# An antibody Fv against a Bacillaceae FeS cluster biogenesis protein

## The starting interface

The starting design was an antibody Fv modelled on an FeS cluster biogenesis domain-containing protein from Bacillaceae. Every structure and binding effect described here was predicted by computation, and none was measured. Residues are numbered sequentially along each chain. Those of the antibody are marked VH or VL, and unmarked residues belong to the target.

Target sequence: MVITEKAKTFITKVMEENEADTLRFTFEGAGCCGPQLGLSLDNPQTTDRLKNINGIQVAINEQMASIIEGVTFDAEETGEGVQFVLLGLNQCC

Starting design: VH: EVQLVESGGGLVQPGGSLRLSCAASGFTSSNFNMHWVRQAPGKGLEWVAYIDADDGSTSYADSVKGRFTISADTSKNTAYLQMNSLRAEDTAVYYCARTPVLRLYSSGFEYWGQGTLVTVSS VL: DIQMTQSPSSLSASVGDRVTITCRASQSISNNLAWYQQKPGKAPKLLIYSASRLQSGVPSRFSGSGSGTDFTLTISSLQPEDFATYYCQQHKYLPLTFGQGTKVEIK

This is the structural model for those sequences.
Amino acid sequence: MVITEKAKTFITKVMEENEADTLRFTFEGAGCCGPQLGLSLDNPQTTDRLKNINGIQVAINEQMASIIEGVTFDAEETGEGVQFVLLGLNQCC
Amino acid sequence: EVQLVESGGGLVQPGGSLRLSCAASGFTSSNFNMHWVRQAPGKGLEWVAYIDADDGSTSYADSVKGRFTISADTSKNTAYLQMNSLRAEDTAVYYCARTPVLRLYSSGFEYWGQGTLVTVSS
Amino acid sequence: DIQMTQSPSSLSASVGDRVTITCRASQSISNNLAWYQQKPGKAPKLLIYSASRLQSGVPSRFSGSGSGTDFTLTISSLQPEDFATYYCQQHKYLPLTFGQGTKVEIK
């Protein structure tokens, strides 16, 4: 997984404001075009893989560990504020 | 429990002023953002204004720009809409609305207040 | 500004019917689209976010699809509590804009 500098800037602010040490990626089920992921600031589960990516402690659901290797975690500024996105997953739906 | 509560609506003459408040409670994040959305009687929804109190950025719909000012008091978890030079077309129910702080992909307005009625009539 | 056009403006349906509402953006908004339900005298309620993601607590008979400019809300089997007005909303570009609404009425 790659974390862009823009995503790092915004997610670090959110983590600090919530006193969170770990950014957790969860498996939300199979979507119409592939696996769906979620975000959480909860403590890692014992089954999660822990990684440091671009200076951020990341916990990854074991089922998703190989799938996210080619994925980029990025941020976009939108009319509702900053949104986080994953690039390199199928999102045809 | 997350709640948004608007107040300050009422009857006002054209050219008058009114200040709306939106008090937020039950959020687990210290990040503060707020939108105002209005609905004229029998009409659809219209976005009015946005504030991100963390960086001070604001935005306004063209229909209210220069007349309305959004502000926030983060110590009170409250956003305000100062409405000046009111016109009959500003008559609406005014809602405050908010997005979740952390979500992957865009989220829309998960949280809405009950609305407060503003009537601009002579 | 992004114009959001809903179709139809209103429809009549019976309990158990499959209802389809469409929303078209005047330019690409990717998946930055939400669907809301609103009942008279109430605030809007978020149903679908990110075009196709079901909001927590919303019944699974609601579904959303599409990306870019063309989006669809589907109610697979209409229930008595689903008679309401439905709005789409884009949130990619300022100003944020809503569709004009679709009123779903009892036939």

CDR-H3 lay against the target's strands. VH L102 packed against L39, S40, L41 and F84, and VH L104 against L37, L39, F73, F84, V85 and L86, while VH Y105 formed a main-chain hydrogen bond with F84. The loop carrying G79 and E80 met CDR-H3 and CDR-L3. Elsewhere, CDR-H1 hydrogen-bonded to the helical residue E17, VL N32 to Q83, and VL R53 to Q36.

Each design was made from the best one so far, called the working design, and compared with it.

## CDR-H3 and the surrounding loops

The first design combined VH Y50R with VH L102F, and the predicted effect was neutral. In CDR-H2, the tyrosine had only grazed E80 and G81, whereas arginine hydrogen-bonded to the backbone of T78 and G79. The phenylalanine in CDR-H3 kept L39 and L41 but exchanged S40 and F84 for the helical I11 and V14. VH H35 gained packing against E80, and VH S30 lost its bond to E17. Gains and losses may have cancelled, and neither mutation was kept.

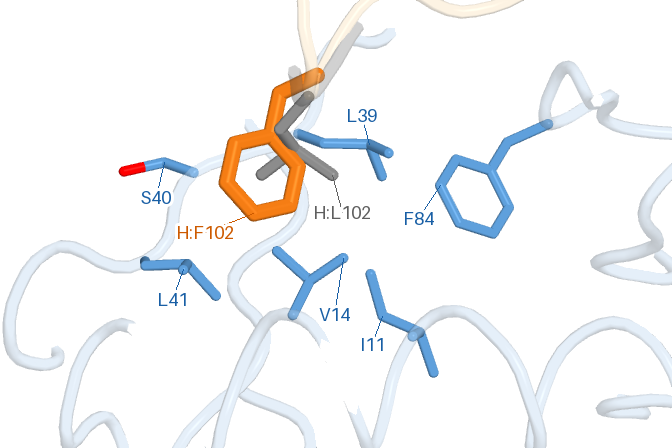
VH L102F, with the old side chain in gray, the new one in orange, and target residues I11, V14, L39, S40, L41 and F84 in blue. Throughout, dashed lines are the polar contacts of just the one model drawn; the text follows the consensus of the predictions, so the two can differ.

VH F32L together with VH L104P had a negative predicted effect, and the complex could not be modelled with confidence. VH F32, in CDR-H1, had made no steady target contact, but VH L104 had covered a broad hydrophobic patch. Proline is shorter and restricts the backbone, making it the likelier cause, although a structural role for VH F32 could not be excluded.

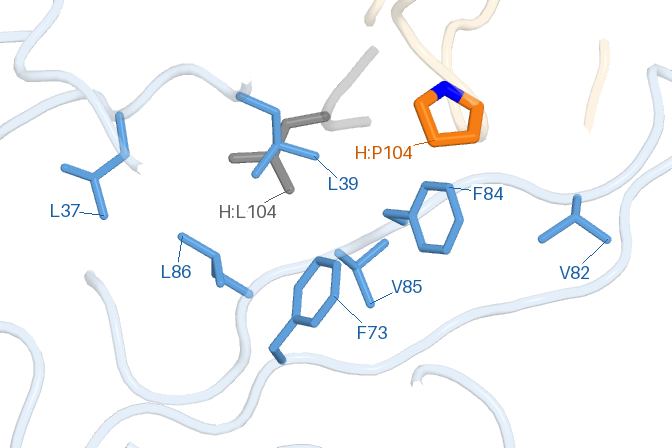
VH L104P laid onto the earlier pose, with L37, L39, F73 and F84 among the target residues drawn.

VL Y93F made no appreciable difference to predicted binding and was not retained. Both rings in this CDR-L3 position only brushed G79, so the hydroxyl apparently contributed little. The bond from VH S30 to E17 again disappeared without evident cost.

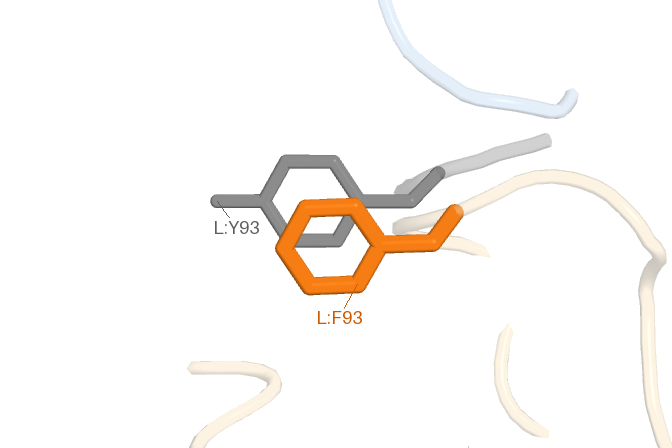
VL Y93F, with no target residue close enough to be drawn.

When VH L102F was paired with VH S106L, the predicted effect was negative. No reliable pose emerged. The serine had lain at the edge of E80 and Q83, polar surroundings that may suit leucine poorly. The earlier tolerance of VH L102F pointed toward VH S106L, but neither was tested alone.

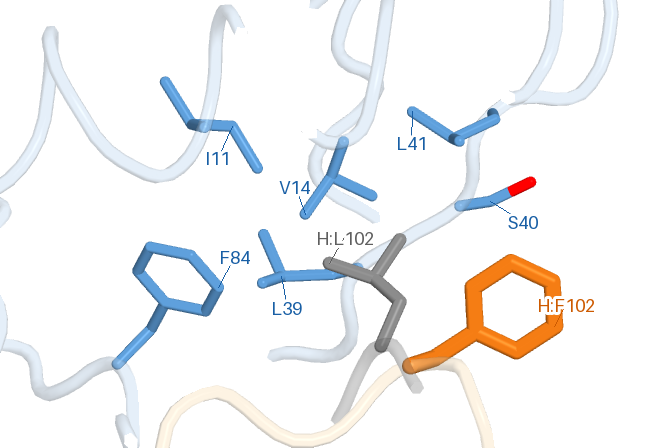
VH L102F laid onto the earlier pose, beside I11, V14, L39, S40, L41 and F84.

For VH R103Y alone, the prediction was also negative, with the binding mode left uncertain. The arginine had made only marginal contact with L39 and F84, which did not explain the result. It may have supported the shape of CDR-H3 or supplied useful charge near an acidic target.

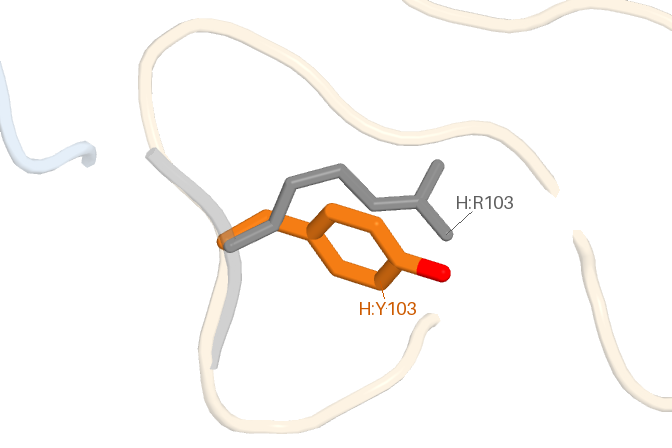
VH R103Y, which has no target residue near enough to show.

## The strand surface and its polar margin

VL R53E, in CDR-L2, had a negative effect on predicted binding. The arginine had hydrogen-bonded to Q36, and the mutant could not be placed confidently. Reversing the charge probably sacrificed that bond while presenting a carboxylate to a protein already rich in glutamate.

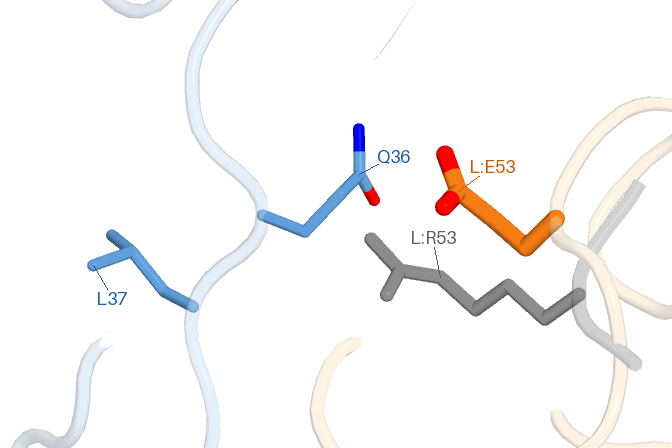
VL R53E beside target residues Q36 and L37.

The next design carried VH R103K and VH L104T, and its predicted effect was negative. It too lacked a dependable pose. Lysine preserved the charge of the lightly engaged arginine, while threonine put a small polar group where leucine had packed against the strands. Lost hydrophobic contact was a plausible cause, though the lysine may have contributed.

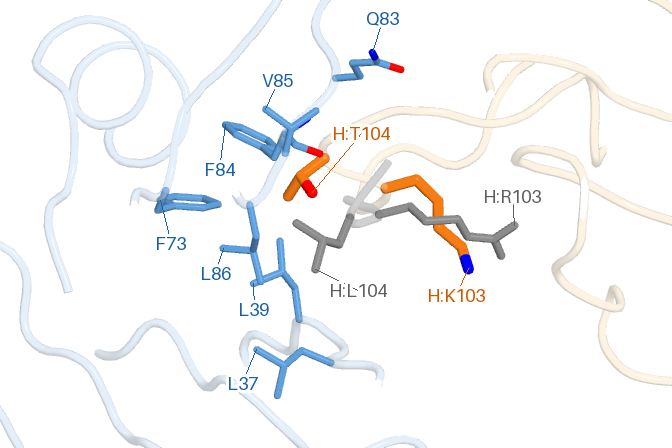
VH L104T and VH R103K laid onto the earlier pose, with target residues including L37, L39, Q83 and F84.

Combining VH N31P, VL K92R and VL Y93W gave a neutral predicted effect. Proline gave up the asparagine's hydrogen bond to E17, and VH S30 lost its own, suggesting that these bonds were dispensable. VL R92 kept the lysine's bond to G79, as expected of a main-chain interaction, and tryptophan touched G79 as lightly as tyrosine had. VH Y105 also lost packing against V85. The starting sequence remained the working design.

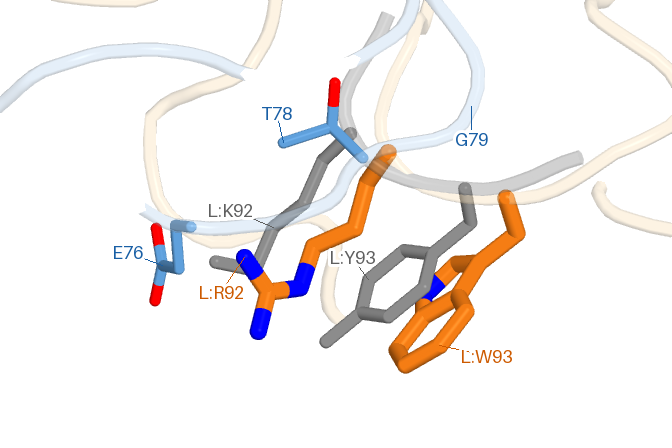
VL K92R and VL Y93W near E76, T78 and G79.

## The E80 loop and the contacts at Q36 and Q83

VH D52R, VL L54Y and VL H91K were introduced together, and the predicted effect was positive. In CDR-L3, lysine replaced the histidine's hydrogen bond and packing at E80 with a salt bridge. In CDR-L2, VL Y54 bonded through its backbone to Q36, where leucine had made no steady contact. Neither residue at VH 52 engaged the target consistently, although the charge reversal may have suited the acidic surface.

VH H35 also gained a hydrogen bond and packing at E80, and VH L102 reached V14, while CDR-H1 lost its bonds to E17 and VH T99 its packing against E80. The salt bridge was an attractive explanation, but no mutation was isolated. All three entered the working design.

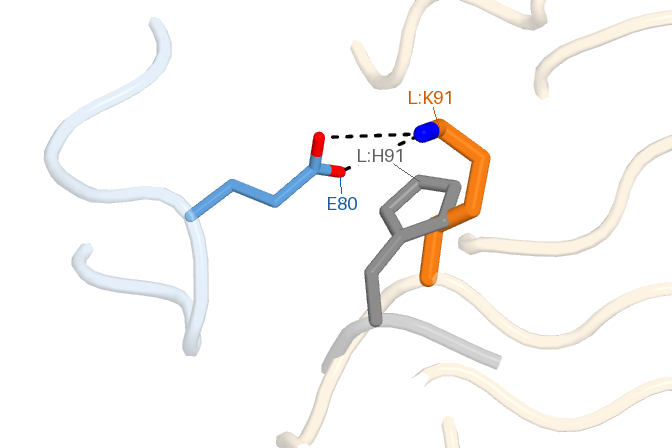
VL H91K beside target residue E80.

A design with VL Y49F, VL Y54L and VL K92R yielded a negative predicted effect. The framework residue VL 49 lost its faint contact with Q36, and restoring leucine at VL 54 removed the backbone bond to that glutamine. VL R92 still bonded to G79. Packing of VH H35 against E80 and of VH L104 against G38 was also lost. Since VL K92R had been tolerated before, the changes near Q36 seemed more likely responsible, and none of the three was kept.

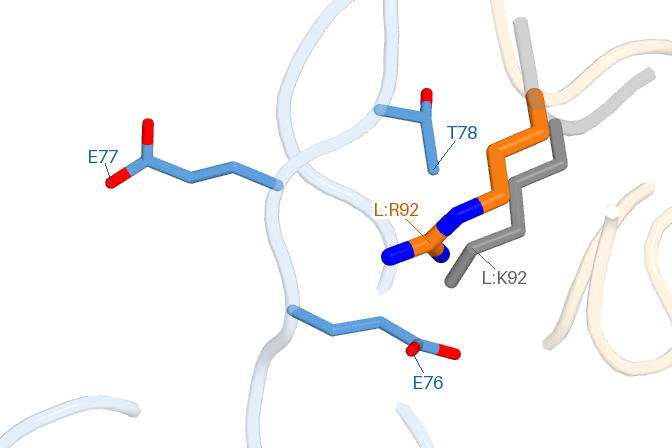
VL K92R with target residues E76, E77 and T78.

The predicted effect of VL N32K, in CDR-L1, was negative. The asparagine's hydrogen bond to Q83 gave way to glancing contacts with E76 and Q83. VH R103, which in the working design bonded to the backbone of G81 and F84 and packed against Q83, lost all three interactions. New contacts from VH L104 to F73 and from VH S106 to Q83 evidently did not compensate. The longer lysine may have disturbed this network without finding a salt bridge.

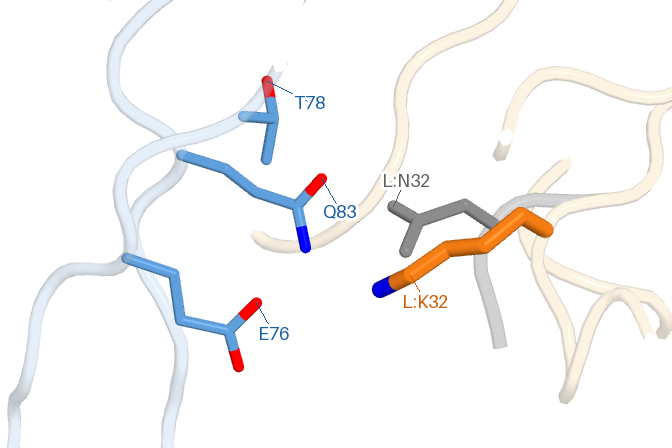
VL N32K near E76, T78 and Q83.

## Where CDR-H3 and CDR-L3 meet the target

VH L104G, VH Y105V and VL L96Y together had a strongly negative predicted effect. No trustworthy pose was obtained. Glycine removed the side chain that had spanned L37–L39 and F84–L86, and valine could not reproduce the tyrosine's hydrogen bond to the L86 backbone. The larger residue at VL 96 may also have crowded E80, against which leucine had packed. Any of these could have contributed.

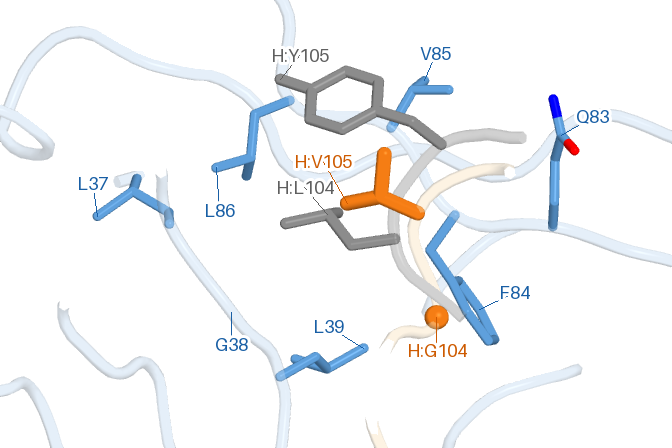
VH L104G and VH Y105V laid onto the earlier pose, with target residues including L37, L39, F84, V85 and L86.

With VH Y50F, VH L104R and VL L96M, the prediction was again strongly negative and the placement uncertain. VH Y50 and VL L96 had both packed against E80, and their replacements were fairly conservative. Arginine, however, brought a charge to the hydrophobic patch, where burying it would be costly. This fitted the other designs lacking VH L104, although each had carried additional mutations.

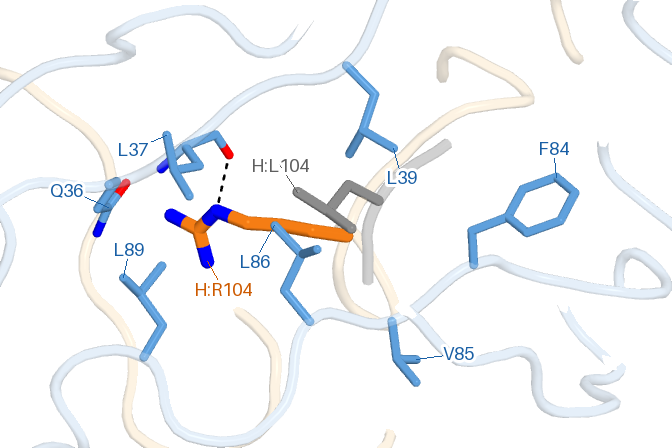
VH L104R among target residues including L37, L39, F84, V85 and L86.

VH T99R, near the base of CDR-H3, produced a positive predicted effect on its own. Threonine had scarcely touched E80 in the working design, whereas the longer arginine hydrogen-bonded to the backbone of V82. VH R52 now formed a salt bridge with E77 and packed against G81, and VH S30 bonded to E17. In exchange, VH L102 lost V14 and F84, and VH R103 its bond to G81. The benefit may have come from added charge near the acidic loop and a resettling of the interface. The mutation was carried forward.

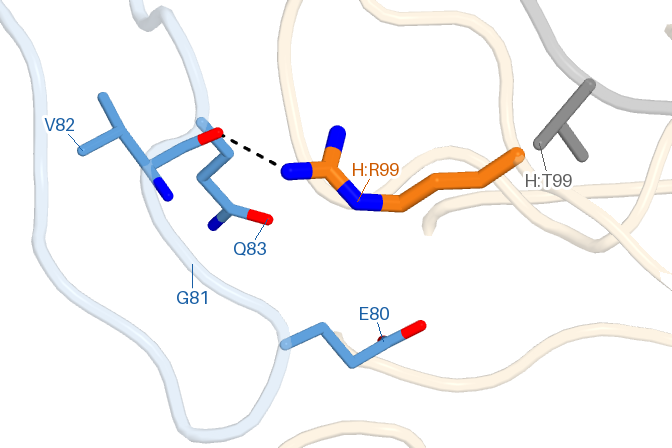
VH T99R beside E80, G81, V82 and Q83.

VH S106N was combined with VL L94F, and the predicted effect was strongly positive. The asparagine remained peripheral, lightly touching E80 as well as Q83. Leucine at VL 94 had packed only against G79, while phenylalanine covered both G79 and E80, plausibly because a flat ring fits well over a glycine-rich loop. VL Y54 gained hydrogen bonds to the backbone of E28 and A30 and packed against G29. VL L96 lost contact with E80, and VH R99 lost its bond to V82, which therefore seemed inessential. Both mutations were kept, and their contributions could not be separated.

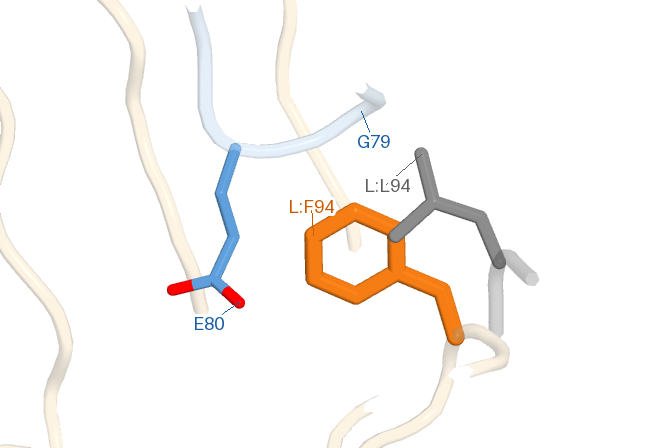
VL L94F with target residues G79 and E80.

## The resulting interface

The best design carried VH D52R, T99R and S106N with VL L54Y, H91K and L94F. Its interface was modelled with confidence, and its predicted binding was far better than at the start.

Best design: VH: EVQLVESGGGLVQPGGSLRLSCAASGFTSSNFNMHWVRQAPGKGLEWVAYIRADDGSTSYADSVKGRFTISADTSKNTAYLQMNSLRAEDTAVYYCARRPVLRLYNSGFEYWGQGTLVTVSS VL: DIQMTQSPSSLSASVGDRVTITCRASQSISNNLAWYQQKPGKAPKLLIYSASRYQSGVPSRFSGSGSGTDFTLTISSLQPEDFATYYCQQKKYFPLTFGQGTKVEIK

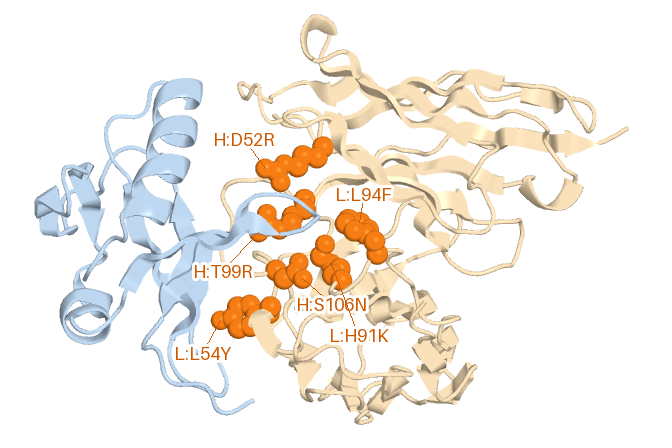
The whole final complex, with the target in pale blue, the Fv in pale orange, and side chains that differ from the start as orange spheres.

The predictions favored a hydrophobic anchor on the strands, with leucine at VH 104, a hydrophobic residue at VH 102, and VH Y105 pairing with the F84 backbone. Around the acidic E77–E80 segment they favored positive charge, with VL K91 at E80, VH R52 at E77 and arginine at VH 99, alongside the rings of VH H35, VH Y50 and VL F94. Tyrosine at VL 54 extended the interface to E28–A30 and Q36. Of the retained mutations, only VH T99R was tested alone.

The predictions argued against proline, glycine, polar or charged residues at VH 104, tyrosine at VH 103, and glutamate at VL 53. Added positive charge appeared to need the right location, since lysine at VL 32 was unfavorable. The side chain at VL 93 and the bonds to E17 seemed to matter little.